# Mutating a minibinder against an Aequorivita ester cyclase

The target is an ester cyclase from Aequorivita, or possibly one domain of it.

Target sequence: MVDLNISYLERKIIMSKERNIQAQETFGDAVNSGNLENIRGVVSENVKDHDPAEIQGKGAQGFIDFFSMMRKAFPDFKVDVKHMVTDEENVSFAYTASGTHKGNFMGISPTGKSFQVRGMQISRFEDGKLIERWGSTDELGILKQLGFDPTS

Starting minibinder sequence: MEKEMNEFKATAYYFVGKQLKRLKKAGDEEGIKKLLKKAGRSAYNEFKKYLNKEEAADFIIETFPGYKEILEEIKKELAKEEKKEKKKQ

The predicted pose of the binder on its target:
């Protein structure tokens, strides 16, 4: 009796983790490929981003618009996941974000320089849709690698 | 000239951007307006040999396009100030 209930619960947790990992991979693939409309399928209409980018609007469209701007500034923009930790509802990961400055970035004319910086994110999912996000990317590192040091 | 303007924009993006995020999280709409107006005046003061006050506001709009509606109002205010100052001459 107890063993049957434990086995069922264990399988349910495994399937939930797999759905959420697939959703996060769909999100990342959309960003890396530029097929940004695919983000809509994995983001809840009620999503809460605790650490939105400056330009980022609400919901799935907010993510789409932000990454569209990033890919215009950095056409080779890429997020490379380096380490991932999951539980039943969360996908957390360390990543490297990279790009080459070939377009206008927040009014800054292209420098032709490249960046590669660390980022970290916790994504909480419900039914394979992103409902909550915390994240941080080394923005100062980006600016320094592009040739600007605001702290100097 | 373009290098100095890019350096100004990168500095504004980083420091003013951090303050804007904090103010937005706090729901401080008046603080956001004050900060953006200050940024526009700083751009004008730094580059007034090359920019009038309207162009300085446009400079900040490029850095913070998510605040364009507020910055367009600030642009109009700065234009009025510049006309008023010319009449006193």
């Amino acid at each position: 009796m107890v063993d049957l209930n434990i086995s069922y619960l264990e399988r349910k947790i495994i399937m939930s983790k797999e759905r959420n990992i697939q959703a996060q991979e769909t999100f990342g693939d959309a960003v890396n490929s530029g097929n940004l409309e695919n983000i809509r399928g994995v983001v809840s209409e009620n999503v809460k981003d605790h650490d939105p980018a400056e330009i980022q609007g609400k919901g799935a469209q907010g993510f789409i618009d932000f990454f569209s701007m990033m890919r215009k500034a950095f056409p080779d923009f890429k997020v490379d996941v380096k380490h991932m930790v999951t539980d039943e509802e969360n996908v957390s990961f360390a990543y490297t974000a990279s790009g080459t400055h070939k377009g206008n970035f927040m009014g800054i004319s292209p420098t032709g320089k490249s960046f590669q910086v660390r980022g970290m994110q916790i994504s909480r999912f419900e039914d394979g849709k992103l409902i909550e996000r915390w994240g941080s990317t080394d923005e100062l590192g980006i600016l320094k690698q592009l040739g600007f040091d605001p702290t100097s | 000239m373009e290098k100095e303007m890019n350096e100004f924009k990168a500095t504004a993006y980083y420091f003013v951007g951090k303050q804007l995020k904090r103010l937005k999280k706090a729901g401080d709409e008046e603080g956001i307006k004050k900060l953006l107006k200050k940024a526009g005046r700083s751009a004008y003061n730094e580059f007034k040999k090359y920019l009038n006050k309207e162009e300085a506001a446009d400079f900040i709009i490029e850095t913070f396009p998510g605040y364009k509606e507020i910055l367009e109002e600030i642009k109009k205010e700065l234009a009025k100030e510049e006309k008023k100052e010319k009449k006193k001459q």

Every structure here, and every gain, loss or lack of change in binding, is computed rather than measured.

## Helix 1 and the loop after helix 3

The likely effect of N6M, F15L, G17A and Y67E is that binding gets much weaker than in the starting design, which remains the current lead. Originally, binder Asn6 lies against target Ile108, Ser109 and Phe148 and hydrogen-bonds to the Ser109 backbone. Binder Phe15 covers target Pro150 and Thr151, while binder Tyr67 rests on target Glu54, which binder Gly17 grazes. The variant has no reliable pose. Methionine cannot replace asparagine's polar amide, and a new glutamate might repel Glu54.

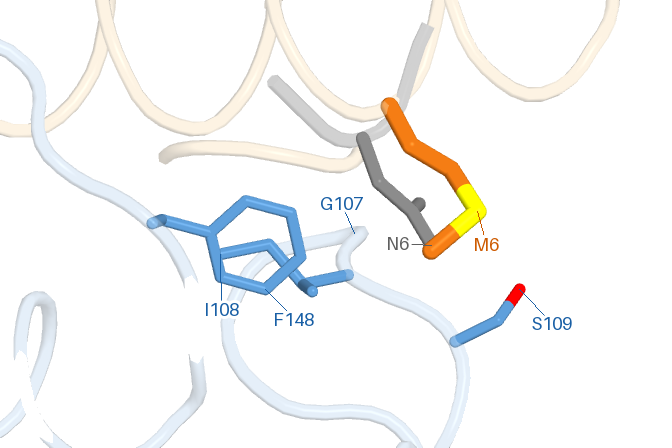
N6M near target Ile108, Ser109 and Phe148, with the old side chain gray, the new one orange and target residues blue. Each close-up shows one of several predicted models, with close polar atoms joined by dashes; the description keeps to bonds found in a majority of the models.

For Y13R with E62N, the computed verdict is strongly detrimental. In the lead, binder Tyr13 leans on target Met106 and Leu143, and binder Glu62, in helix 3, forms a backbone-to-backbone hydrogen bond with target Gly107. No trustworthy complex emerges, possibly because charged arginine suits those greasy neighbors poorly.

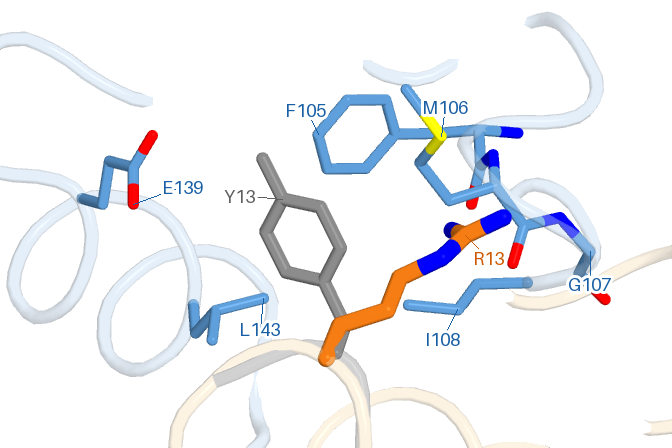
Y13R, overlaid on the earlier pose, near target Met106 and Leu143.

K9R with T63V has essentially no effect on predicted binding, so the lead stays. Binder Arg9 keeps lysine's hydrogen bond to the target Gly107 backbone and also reaches Ile108. Binder Val63, lacking threonine's hydroxyl, loses the bond to the target Met106 backbone, and binder Asn6 loses its own to Ser109. Gains and losses may cancel.

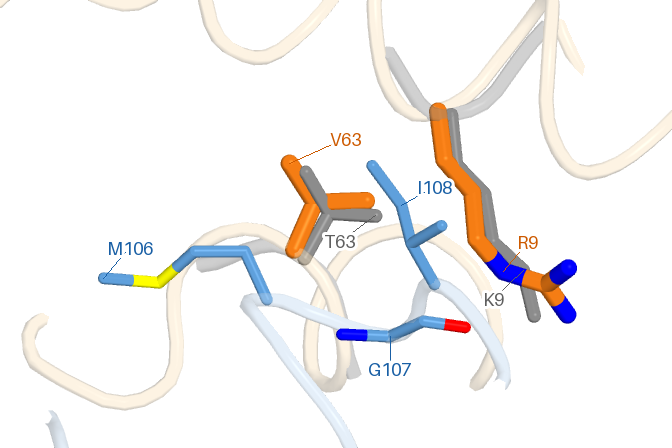
K9R and T63V beside target Met106, Gly107 and Ile108.

With N6V, K9Y, T63S and Y67K, modelled binding falls far short of the current lead. The first three mutations replace binder residues that hydrogen-bond to the backbone of the target's Met106–Ser109 loop, and the fourth removes a ring from target Glu54. The pose becomes too uncertain to single out a cause.

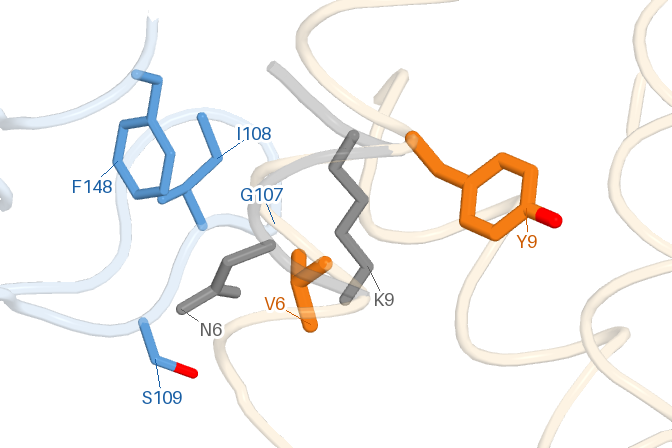
N6V and K9Y, overlaid on the earlier pose, near target Gly107, Ile108, Ser109 and Phe148.

Putting Y13W, F15L, K21R and F64I on the binder sends predicted binding sharply down, with no dependable pose. Three aromatic contacts change at once, including binder Phe64 against target Glu54, as does binder Lys21, which forms a salt bridge with target Glu139. Arginine preserves the charge, so altered packing seems the likelier problem.

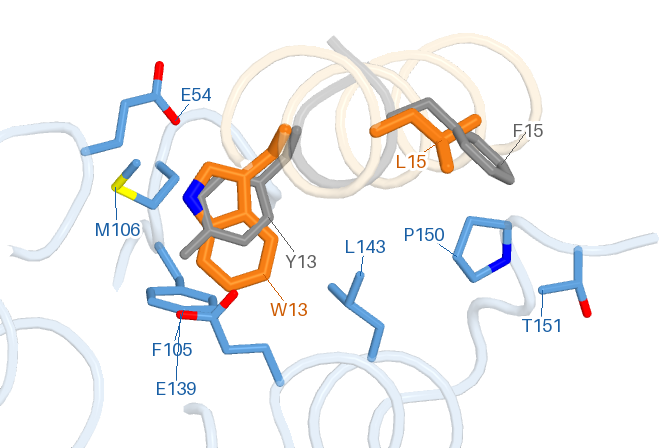
Y13W and F15L near target Met106, Leu143, Pro150 and Thr151.

## Around the target's Phe148

Once A10V and K25A are introduced, the modelled interaction weakens, and both are dropped. Binder Ala10 touches only target Phe148, whereas valine also meets Ile108, Leu143 and Pro150. Binder Ala25 gives up lysine's faint contact with target His50 and Asp51, and binder Thr63 loses its hydrogen bond. More contact need not mean a better fit: branched valine may crowd this spot.

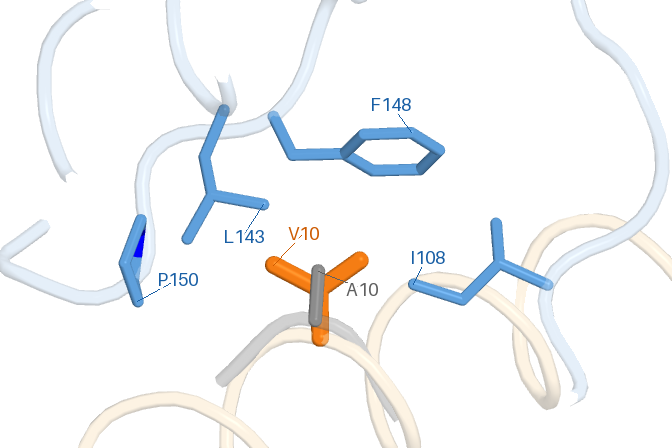
A10V among target Ile108, Leu143, Phe148 and Pro150.

The likely effect of N6E and T63I is that binding gets neither stronger nor weaker, leaving the lead in place. Binder Glu6 retains contact with target Ile108 and Phe148 and the bond to the Ser109 backbone, while binder Ile63 cannot bond to target Met106. Elsewhere, binder Glu2 loses its hydrogen bond to Ser109, binder Lys24 gains one to the target Gln56 backbone, and binder Lys21 meets target Ala53. Thr63's hydroxyl again looks dispensable.

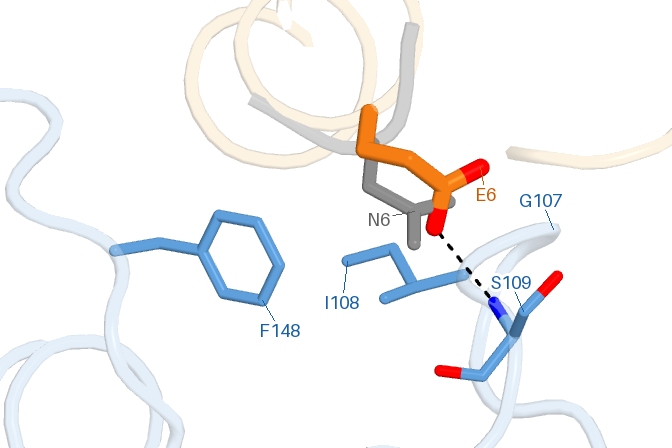
N6E beside target Ile108, Ser109 and Phe148.

For N6Q with F64Q, the computed verdict is heavily detrimental, and the binder's placement is unresolved. Glutamine lengthens binder Asn6 but keeps its amide. At binder position 64 it removes the ring resting on target Glu54, chemically the more drastic change.

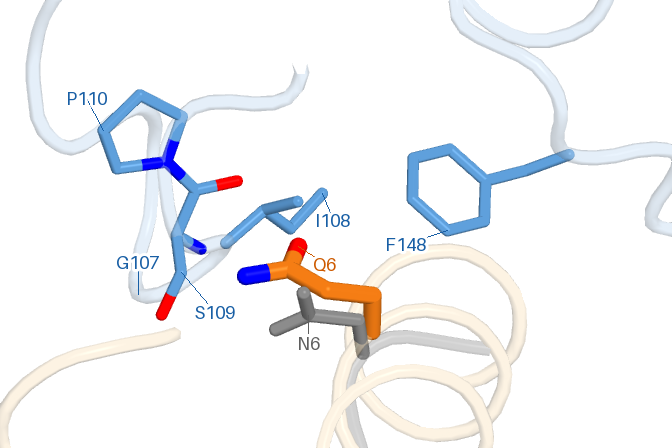
N6Q, overlaid on the earlier pose, near target Ile108, Ser109 and Phe148.

A10L with L20I greatly weakens predicted binding and yields no credible pose. Binder Leu20 only skims target Glu54, and isoleucine is similar in size. Suspicion falls more on the bulk added where binder Ala10 meets target Phe148.

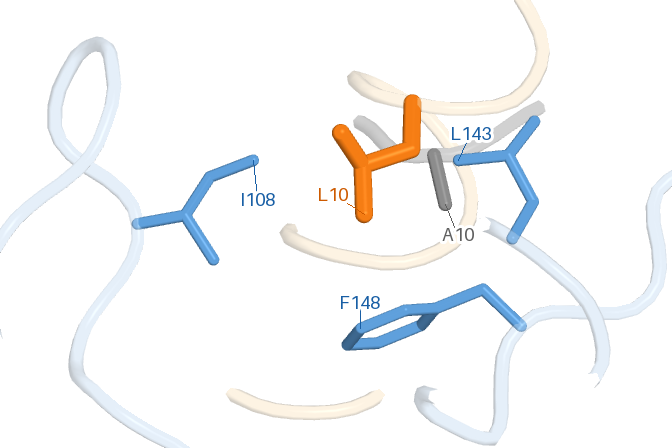
A10L near target Ile108, Leu143 and Phe148.

The A10M and G17R variant is expected to underperform the current lead by a wide margin. Both mutations put long side chains where the binder has tiny ones, facing target Phe148 and Glu54 respectively. Either could obstruct close approach, though no firm pose is available to check.

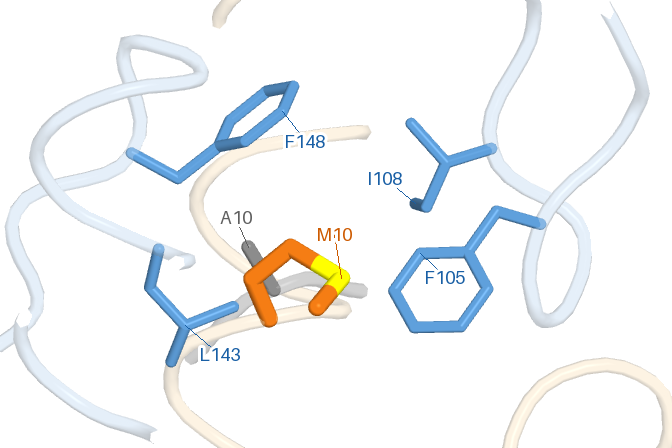
A10M near target Phe105, Ile108, Leu143 and Phe148.

With N6Q, E7Q, F15Y and G66L on the binder, predicted binding goes up, and this variant becomes the current lead. Binder Gln6 keeps asparagine's contacts, suggesting that F64Q drove the earlier loss. Binder Gln7 stays on target Phe148 and adds a hydrogen bond to the Asp149 backbone; unlike glutamate, its amide can donate one and carries no charge to repel the aspartate.

Binder Leu66 nestles against target Ile55 and Gln56, where glycine only brushed Ile55, and binder Tyr15 keeps target Pro150 but releases Thr151. Binder Glu2 and Glu62 lose their hydrogen bonds, although Glu62 now rests on target Gly107, and binder Tyr13 leaves target Leu143. The credit belongs to the four mutations jointly.

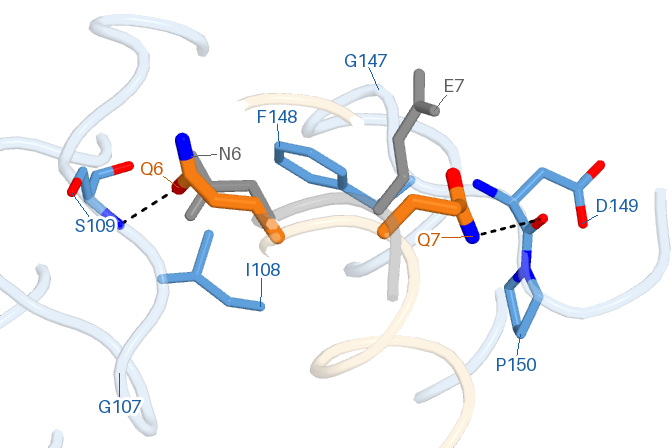
N6Q and E7Q beside target Ile108, Ser109, Phe148 and Asp149.

## The edges of the interface

Once K9A and T11V are introduced, the computed interaction weakens, so neither is kept. Binder Ala9 still touches target Gly107 but cannot make lysine's hydrogen bond. Binder Val11 sits more firmly on target Pro150, and binder Glu2 and Gln6 gain bonds to target Ser109. These apparently fail to offset the missing bond and the packing lost by binder Glu62 and Leu66.

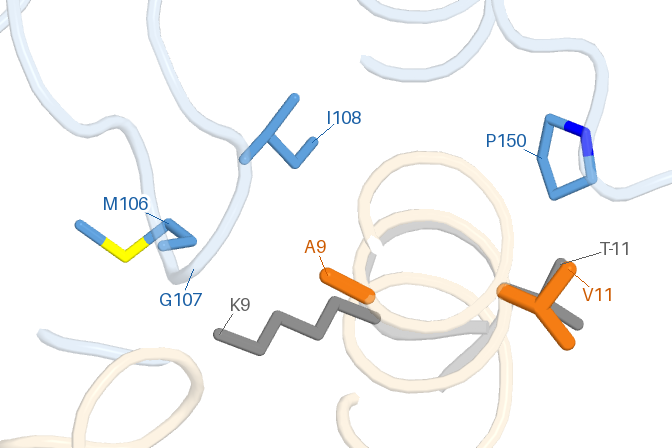
K9A and T11V near target Gly107 and Pro150.

The likely effect of Q6F, Q7W, T63V and L66I is that binding gets far weaker, with no settled pose. Large rings replace the binder amides that bond to the target Ser109 and Asp149 backbones, and isoleucine reshapes the contact with target Ile55 and Gln56. Since T63V appeared in a neutral variant, it is the least likely culprit.

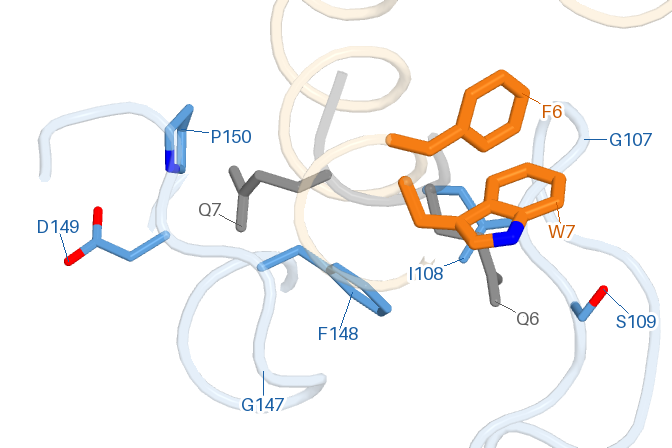
Q6F and Q7W, overlaid on the earlier pose, near target Ser109, Phe148 and Asp149.

For K21N with K25Q, the computed verdict is beneficial, and both enter the current lead. By now binder Lys21 bonds to the target Pro52 backbone and touches Glu54, and asparagine does the same. Binder Gln25, where lysine had no stable contact, hydrogen-bonds to target Lys48 and the His50 backbone. A neutral amide plausibly suits Lys48 better than another positive charge. Binder Tyr13 also gains packing and a hydrogen bond with Glu54.

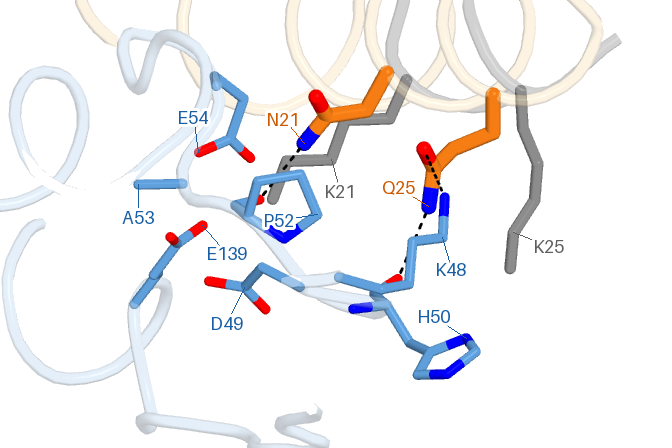
K21N and K25Q near target Lys48, His50, Pro52 and Glu54.

Q7V with K18R weakens predicted binding and is discarded. Binder Val7 still meets target Phe148 but loses the bond to the Asp149 backbone. At binder position 18, arginine, like lysine, hardly reaches target Glu54 and Glu139, so the missing amide is the more plausible cause.

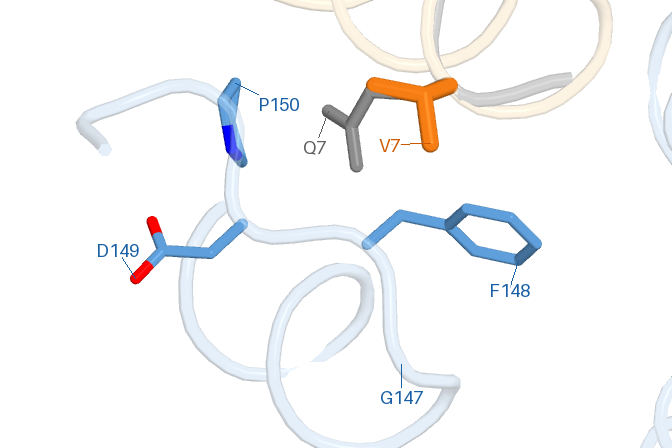
Q7V beside target Phe148 and Asp149.

The E29K and I61M variant is predicted to outperform the current lead and replaces it. These binder positions, in helices 2 and 3, make no lasting target contact before or after, so the contacts do not explain the gain.

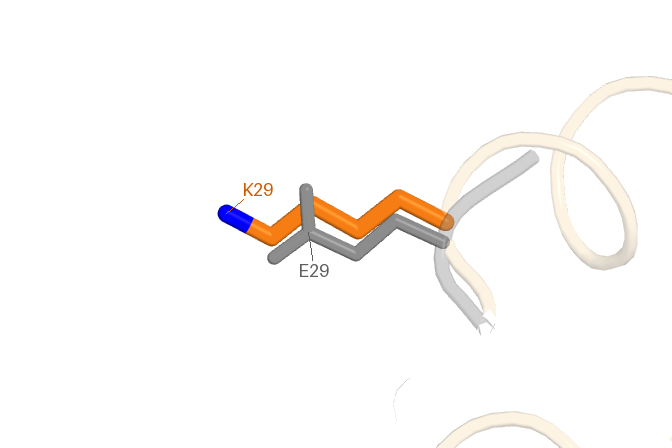
E29K, with no target residue close enough to draw.

With A10L and Y14M on the binder, modelled binding drops steeply and no convincing pose remains. Methionine replaces the broad ring of binder Tyr14, which covers target Leu140, Leu143 and Pro150, while leucine again adds bulk facing target Phe148. Either could disrupt this hydrophobic patch.

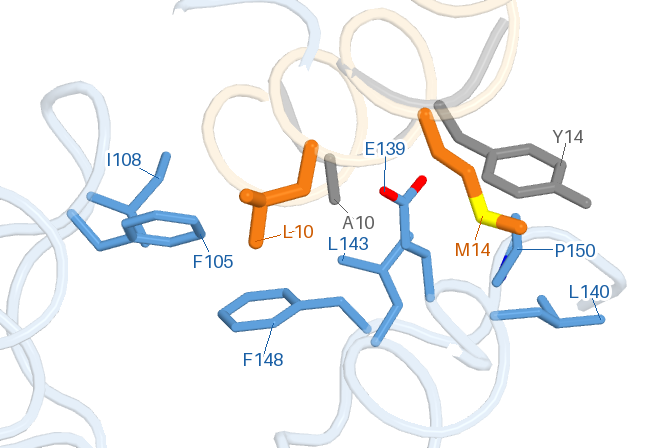
A10L and Y14M near target Leu140, Leu143, Phe148 and Pro150.

## The interface as a whole

The best design carries N6Q, E7Q, F15Y, K21N, K25Q, E29K, I61M and G66L. It is predicted to bind far better than the start, with a confidently modelled interface.

Final sequence: MEKEMQQFKATAYYYVGKQLNRLKQAGDKEGIKKLLKKAGRSAYNEFKKYLNKEEAADFIMETFPLYKEILEEIKKELAKEEKKEKKKQ

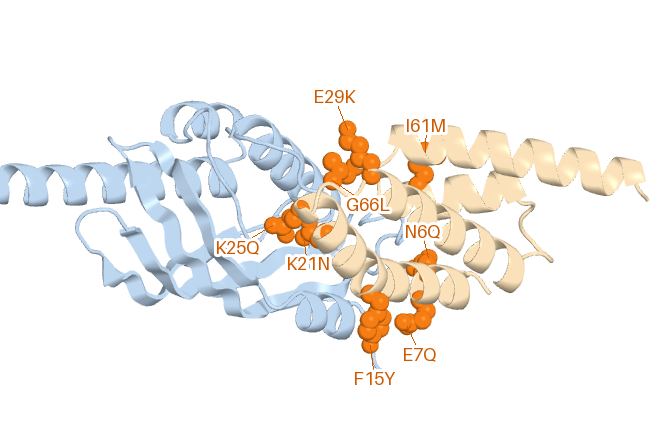
The final complex, with the target pale blue, the binder pale orange and side chains that differ from the start as orange spheres.

The predictions favor a binder that covers the target's hydrophobic patch with rings and hydrogen-bonds to the loop backbones around it. Binder Tyr13 lies on target Met106 and bonds to Glu54, Tyr14 covers target Leu140, Leu143 and Pro150, and Tyr15 shares Pro150. Binder Ala10 provides a small side chain against target Phe148, and Pro65 and Leu66 supply nonpolar surface at target Ile55.

Around that core, polar side chains are favored. Binder Gln6 lies along target Ile108 and Phe148, while binder Gln7, Lys9, Asn21 and Lys24 bond to the backbones of target Asp149, Gly107, Pro52 and Gln56 respectively. Binder Glu62 and Thr63 also bond to the target's Met106–Gly107 backbone, though position 63 appears tolerant. Binder Gln25's bonds are absent from the final model, making its role less certain.

The predictions argue against enlarging binder position 10, making positions 6, 7 or 9 hydrophobic, or replacing the rings at 13, 14, 64 and 67. Each of these changes was made alongside others, so the warnings are inferences.